Designing a minibinder against RsfS

The target is the ribosomal silencing factor RsfS from Oscillospiraceae. Its site combines hydrophobic residues, including Leu34, Trp78, Leu80, Phe98, Tyr99, Ile104 and Trp105, with a more polar stretch from Asn69 to Ser75.

Target sequence: MACENKTVNIIFQVLDSKKAKDIEVLDVRGLTTLADYFIIATGGSDRQVQALCDHVEEELEKQDVFPVNKEGYRSGEWVLLGYDDAIVHIFQQEPRDFYDLARIWKDAVSVDMSDIAVQ

The starting binder has 68 residues: GLSFSDLSPAQLALIDSNPRYGALLLIFFAYMQANPGRDPEELARAFARISDDPEELYEKFRRFLAAQ

Computed backbone of the complex, before any changes:
Amino acid sequence: MACENKTVNIIFQVLDSKKAKDIEVLDVRGLTTLADYFIIATGGSDRQVQALCDHVEEELEKQDVFPVNKEGYRSGEWVLLGYDDAIVHIFQQEPRDFYDLARIWKDAVSVDMSDIAVQ
Amino acid sequence: GLSFSDLSPAQLALIDSNPRYGALLLIFFAYMQANPGRDPEELARAFARISDDPEELYEKFRRFLAAQ
């Protein structure tokens, strides 16, 4: 089990199995009260960003886990999908480089997900 | 590193009372703190583009910037 939070593991597995690029899991517990984790990933197009978001929501719904907010879905440039414990950020490459959230939270612990990665 | 002690009571209230935009307001604040040479209005316009209603979100960011 790569992360102690089961919701984070499910989100990572969905994103990884659906070929999201450069998936990062950041433990932000000591840095903010917004969530325990950020999960950041890249999709290759607006349609793939939307599809990744849909797959995450669909899989967590099977576990009776629902988002508290969702922004940016329509454009598919940067989707923010917020859960109680985790915020999922799905970007296209150019917006990811511009906003550079991982740099802002550079003091966060990066969680090693390689034990459950398939890519 | 990041410090949220500079948030005013009004800014905290805007973050805490808005389930739709609270996370974005806090992320926006963190981004400004990490980028002190950047124009806050330029950043607000950039961050507003995430929303399906960018003018509404931009107005929330402007209110946040003006809040004491």

All structures and outcomes here are computed, and none has been checked by experiment. Each design places mutations in the parent, the best binder so far, and is compared with it. Mutations come in pairs, so explanations are inferences.

Q: Binder Ala23 and Ala34, in helix 2, lie at the fringe, near the target's Leu34 and Ile104 respectively. What follows from alanine 23 to lysine and alanine 34 to methionine?

A: The modelled interface deteriorates, and the parent stays. Lys23 hydrogen-bonds to the target's Leu34 backbone and meets Ile87, while Met34 rests on Ile104. Burying lysine's charge may cost more than these contacts repay.

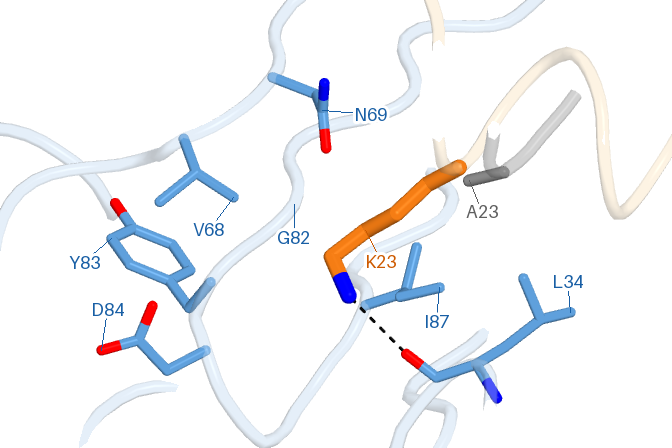
Alanine 23 to lysine near target Leu34, Asn69 and Ile87, with the old side chain gray, the new orange and the target's residues blue. Dashes in these pictures mark polar contacts in a single prediction; the text goes by what most predictions agree on, which may be fewer bonds.

Q: The backbone of binder loop residue Pro19 hydrogen-bonds to target Asn69, and Ala46 in helix 3 grazes Tyr99. What about proline 19 to arginine and alanine 46 to glutamate?

A: This design is predicted to bind more tightly and becomes the parent. Arg19 leans on target Val68, while Glu46 lies against Phe98 and bonds through its backbone to Tyr99. The longer side chains probably cover more of the site's edges.

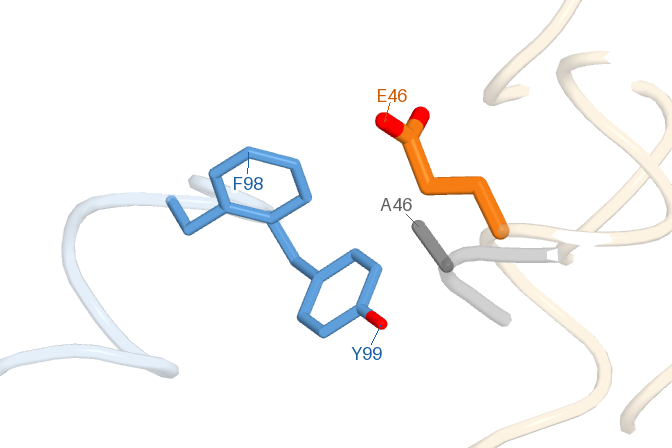
Alanine 46 to glutamate beside target Phe98 and Tyr99.

Q: Binder Tyr21 in helix 2 brushes target Glu71, and Ile50, in a loop, sits on Trp78. How do tyrosine 21 to phenylalanine and isoleucine 50 to phenylalanine fare?

A: They outperform the parent in silico and are kept. Phe21 still only brushes Glu71, but Phe50 spreads across target Glu77, Glu94, Pro95, Phe98 and Tyr99, and binder Arg49 gains a salt bridge to Glu94. The broader packing may help.

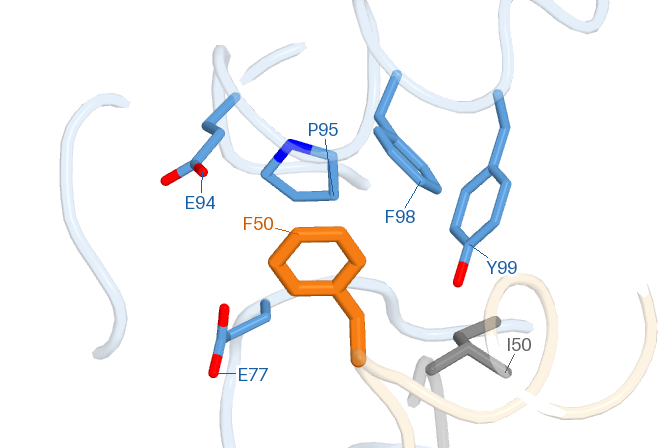
Isoleucine 50 to phenylalanine near target Pro95, Phe98 and Tyr99, with the old binder laid onto the new pose.

Q: Binder loop residue Leu2 touches target Trp105, and Phe50 covers the patch around Pro95. What comes of leucine 2 to phenylalanine and phenylalanine 50 to tyrosine?

A: The pair is predicted to diminish binding and is dropped. Phe2 adds target Ile104, while Tyr50 loses Glu94 and gains a backbone hydrogen bond to Ser75. These contacts do not clearly explain the loss.

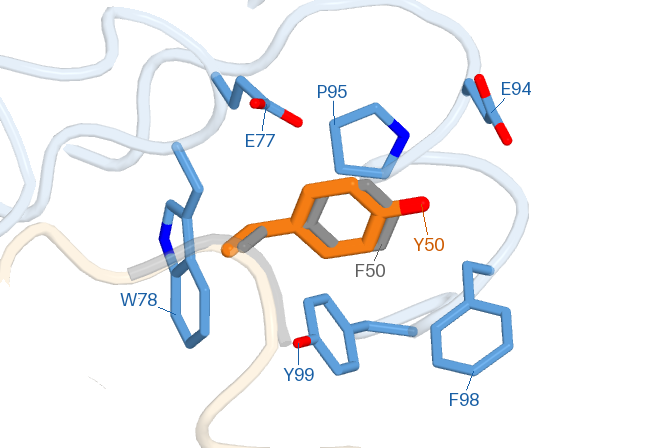
Phenylalanine 50 to tyrosine near target Glu94, Pro95 and Tyr99.

Q: Binder Ile27 in helix 2 rests on target Trp105, and loop residue Ser51 skims Ser75. What happens with isoleucine 27 to threonine and serine 51 to phenylalanine?

A: The modelled interface deteriorates sharply, so neither is kept. Thr27 trades Trp105 for Trp78 and Leu101, and Phe51 meets target Glu71 and Trp78, while binder Leu24 loses Trp78. A hydroxyl may suit this greasy spot poorly, or the new ring may crowd its neighbours.

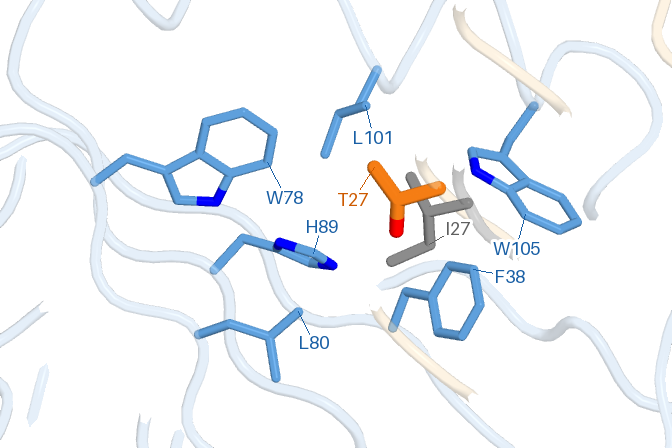
Isoleucine 27 to threonine among target Trp78, Leu101 and Trp105.

Q: Binder Glu46 contacts target Phe98 and Tyr99, and loop residue Asp52 hydrogen-bonds to the backbone from Tyr73 to Ser75. What do glutamate 46 to tryptophan and aspartate 52 to tyrosine do?

A: Predicted binding is much weaker, and the parent stands. The binder shifts, Trp46 retains only Phe98, and Tyr52 finds no lasting contact. A carboxylate can accept bonds from a run of backbone amides, which tyrosine probably cannot match.

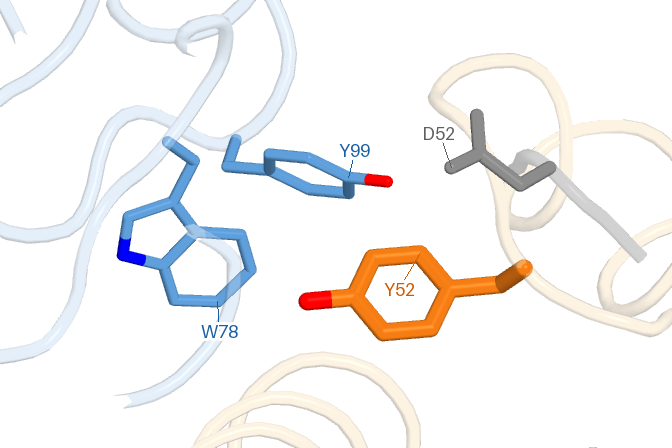
Aspartate 52 to tyrosine with target Trp78 and Tyr99, the old binder laid onto the new pose.

Q: Binder Arg19 now only skirts target Val68 and Asn69, while Leu24 in helix 2 sits against Glu71, Trp78 and Leu80. What about arginine 19 to aspartate and leucine 24 to phenylalanine?

A: This design underperforms badly in silico and is discarded. Phe24 keeps the same partners, and Asp19 hardly reaches Asn69. The contacts explain little, though a rigid ring or extra negative charge may sit poorly near Glu71.

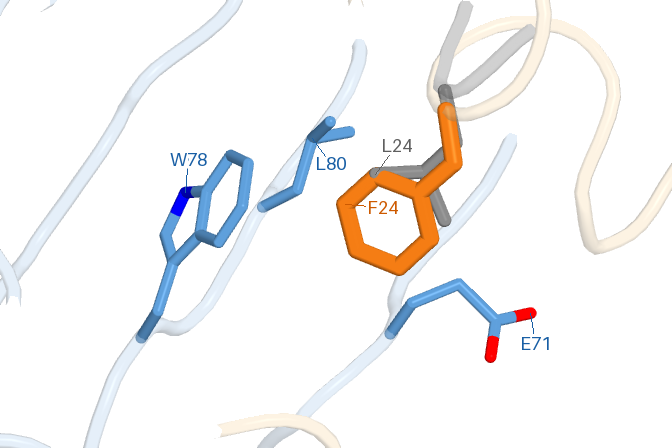
Leucine 24 to phenylalanine against target Glu71, Trp78 and Leu80.

Q: With binder Leu24 on those same target residues and Phe50 on the Pro95 patch, what follows from leucine 24 to arginine and phenylalanine 50 to isoleucine?

A: The modelled interface improves, giving a new parent. Arg24 preserves leucine's packing, forms a salt bridge with target Glu71 and hydrogen-bonds to the Glu71 and Trp78 backbones. Ile50 settles on Glu77 and Trp78, its backbone bonded to Ser75. Arginine's hydrocarbon stem and charged tip seem well matched to this mixed surface.

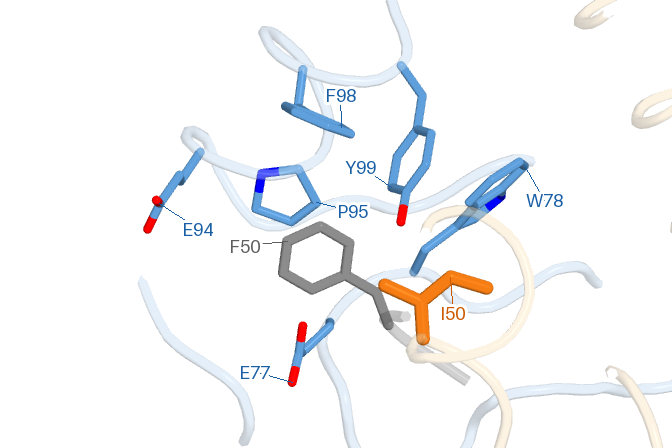
Phenylalanine 50 to isoleucine near target Glu77, Trp78 and Pro95.

Q: Binder Ala30 in helix 2 lies against target Trp105, and Phe47 in helix 3 against Trp78 and Tyr99. How do alanine 30 to valine and phenylalanine 47 to leucine fare?

A: They are predicted to diminish binding greatly and are dropped. No reliable bound arrangement emerges. Valine may be too bulky beside Trp105, or leucine may underfill the aromatic cluster.

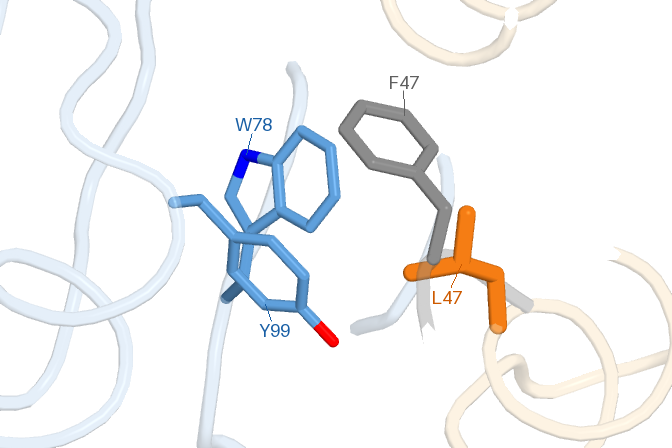
Phenylalanine 47 to leucine beside target Trp78 and Tyr99.

Q: Binder loop residue Phe4 covers target Leu31 and Thr32, and Ile27 spans Trp78 and Trp105. What comes of phenylalanine 4 to valine and isoleucine 27 to leucine?

A: The design falls far behind the parent in silico and is set aside. Val4 swaps packing on Leu31 for a backbone hydrogen bond. Leu27 additionally reaches target Phe38, but binder Arg24 stops packing on Trp78. Side-chain shape may matter as much as hydrophobicity.

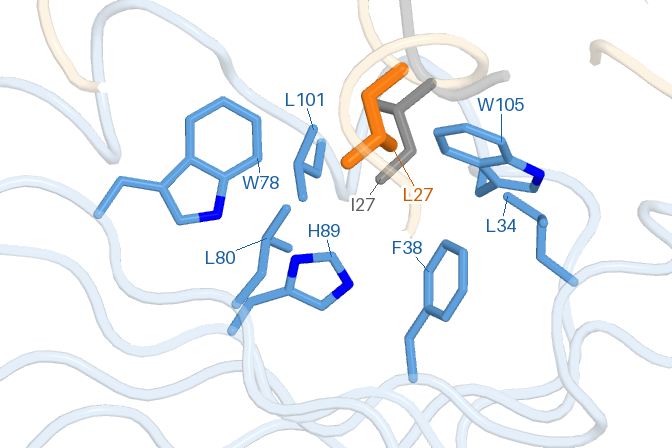
Isoleucine 27 to leucine among target Phe38, Trp78 and Trp105.

Q: Binder Leu26 in helix 2 meets target Leu34, and Asp52 bonds along the backbone from Gly72 to Arg74. What happens with leucine 26 to valine and aspartate 52 to alanine?

A: Binding is predicted to be far weaker, leaving the parent in place. The model cannot dock this design with confidence. Losing the carboxylate's hydrogen bonds is a plausible cause, as is shortening the side chain facing Leu34.

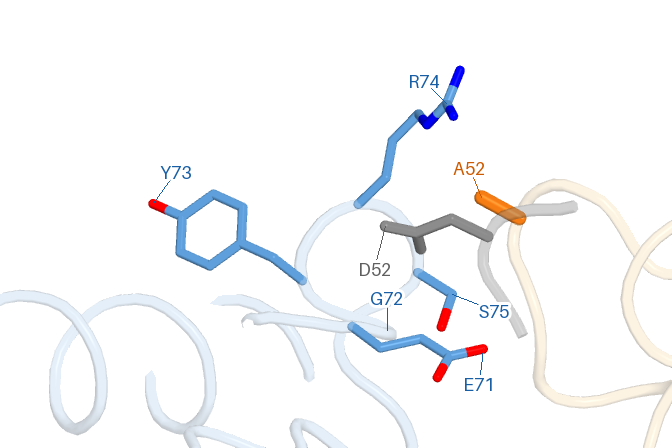
Aspartate 52 to alanine beside target Gly72, Tyr73 and Arg74.

Q: Binder Arg24 pairs with target Glu71, and Ile50 rests on Glu77 and Trp78. What do arginine 24 to lysine and isoleucine 50 to methionine do?

A: They underperform in silico and are not kept. Lys24 retains the salt bridge but loses the bond to Glu71's backbone, while Met50 extends to target Pro95 and Tyr99. Charge alone may not replace arginine's wider hydrogen bonding.

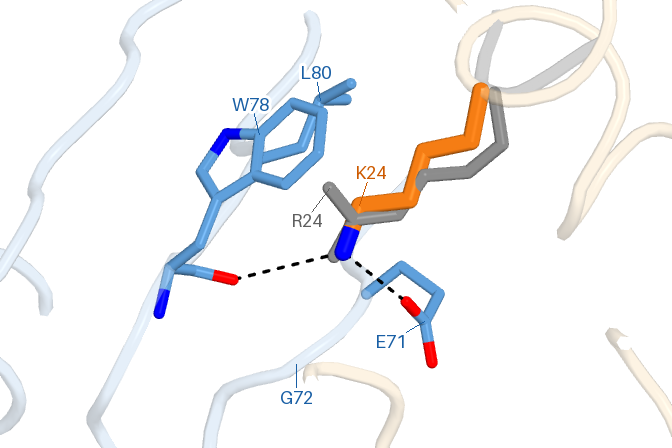
Arginine 24 to lysine near target Glu71, Trp78 and Leu80.

Q: Binder Phe21 now leans on target Glu71, and Ile50's backbone bonds to Ser75. What about phenylalanine 21 to arginine and isoleucine 50 to proline?

A: The modelled interface deteriorates severely, and the parent remains. The binder's placement becomes uncertain. Proline may distort the loop carrying binder Asp52, or the helix may miss Phe21's ring.

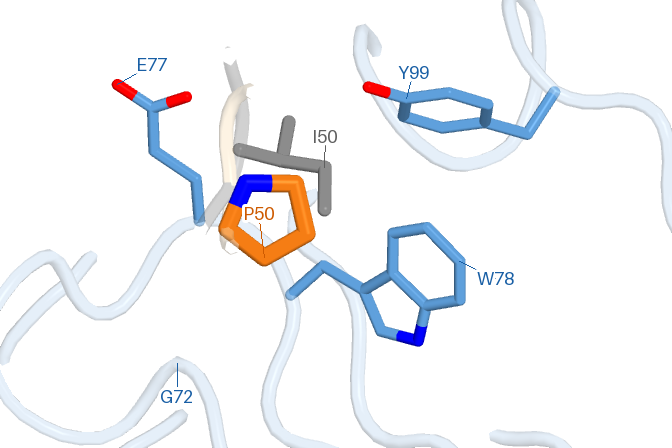
Isoleucine 50 to proline near target Glu77 and Trp78.

Q: Binder Arg24 and Ser51 both hydrogen-bond to target Glu71. What follows from arginine 24 to glutamine and serine 51 to tyrosine?

A: This design is predicted to bind much more weakly and is dropped. Gln24 loses the salt bridge, the hydrogen bonds and Trp78. Tyr51 presses on target Glu71, Gly72 and Trp78, while binder Asp52 loses its bonds to Glu71 and Gly72. Lost charge and added bulk could both disrupt this network.

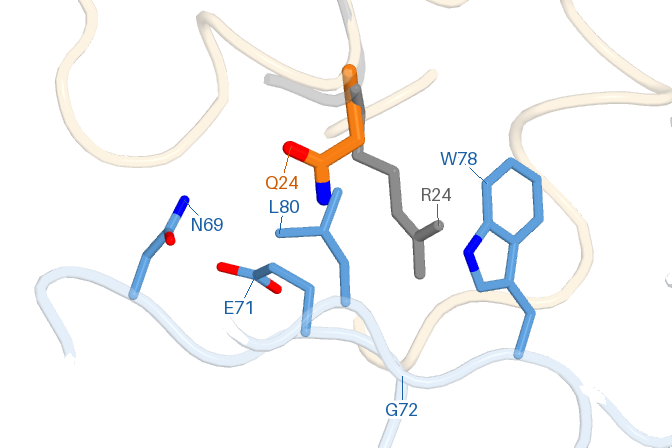
Arginine 24 to glutamine near target Glu71, Trp78 and Leu80.

Q: In helix 2, binder Ile27 touches target Trp78 and Trp105, and Tyr31 touches Tyr99 and Ile104. How do isoleucine 27 to lysine and tyrosine 31 to phenylalanine fare?

A: They underperform heavily in silico and are discarded. The model finds no dependable complex. A charge between the tryptophans is the likelier problem, though the missing hydroxyl may contribute.

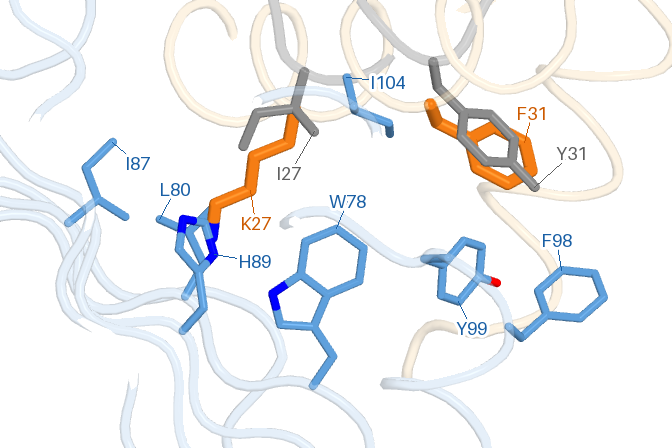
Isoleucine 27 to lysine and tyrosine 31 to phenylalanine near target Trp78, Tyr99 and Ile104, with the variant laid onto the parent's pose.

Q: Binder Ile27 and Ile50 both lie against target Trp78. What comes of isoleucine 27 to phenylalanine and isoleucine 50 to alanine?

A: Predicted binding weakens, so the parent stays. Phe27 reaches target Phe38, Leu80, Ile87 and His89 but leaves Trp78, as does binder Arg24's packing. Ala50 touches Trp78 and Tyr99 but loses Glu77 and Ser75. The new contacts apparently fail to offset a looser grip around Trp78.

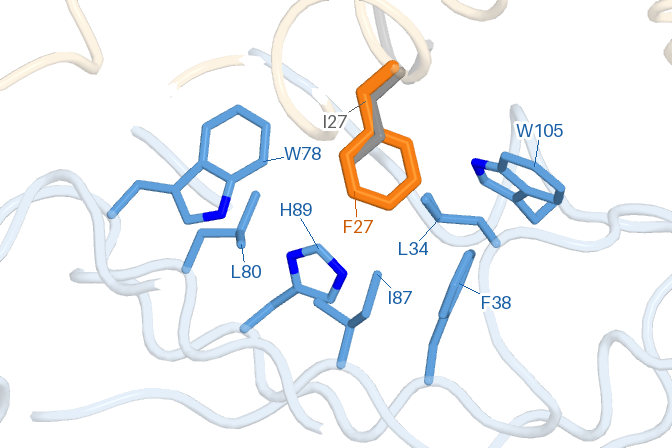
Isoleucine 27 to phenylalanine among target Phe38, Trp78, His89 and Trp105.

Q: Binder Leu26 rests on target Leu34, and Ile27 on both tryptophans. What happens with leucine 26 to glutamine and isoleucine 27 to valine?

A: The pair is predicted to diminish binding sharply and is not kept. Both positions retain their partners, and Gln26 adds a hydrogen bond to target Thr32, yet binder Arg24 and Phe47 stop packing on Trp78. A smaller, more polar helix face probably fits less snugly.

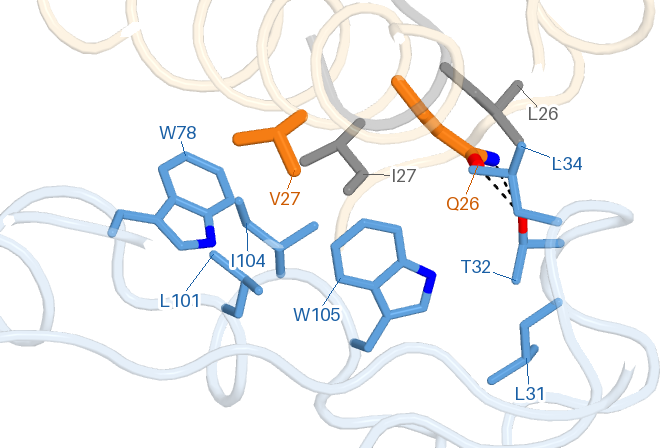
Leucine 26 to glutamine and isoleucine 27 to valine near target Thr32, Leu34, Trp78 and Trp105.

The best design overall carries proline 19 to arginine, tyrosine 21 to phenylalanine, leucine 24 to arginine and alanine 46 to glutamate, with isoleucine restored at 50. It far outperforms the starting binder in silico, and its interface is modelled with confidence.

Final sequence: GLSFSDLSPAQLALIDSNRRFGARLLIFFAYMQANPGRDPEELAREFARISDDPEELYEKFRRFLAAQ

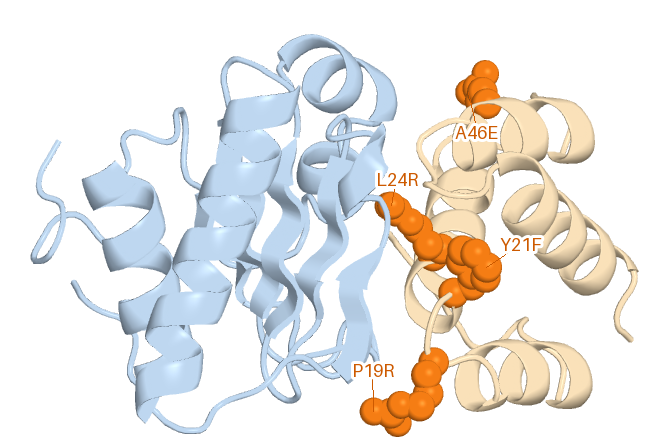
The final complex, with the target pale blue, the binder pale orange and side chains that differ from the start as orange spheres.

Bearing in mind that no mutation is tested alone, the predictions favor a close hydrophobic fit: binder Ile27 between target Trp78 and Trp105, a small Ala30 against Trp105, Leu26 on Leu34, and aromatic rings at 31 and 47 around Tyr99. Binder Leu2 and Phe4 cover the edge, and position 50 does best with isoleucine or phenylalanine.

On the polar side, they favor binder Arg24, which both packs and pairs with target Glu71, a small Ser51, and Asp52 against the backbone from Gly72 to Arg74. They argue against replacing Ile27 or Asp52, putting rings at 51 or proline at 50, and adding contacts at the expense of those around target Trp78 and Glu71.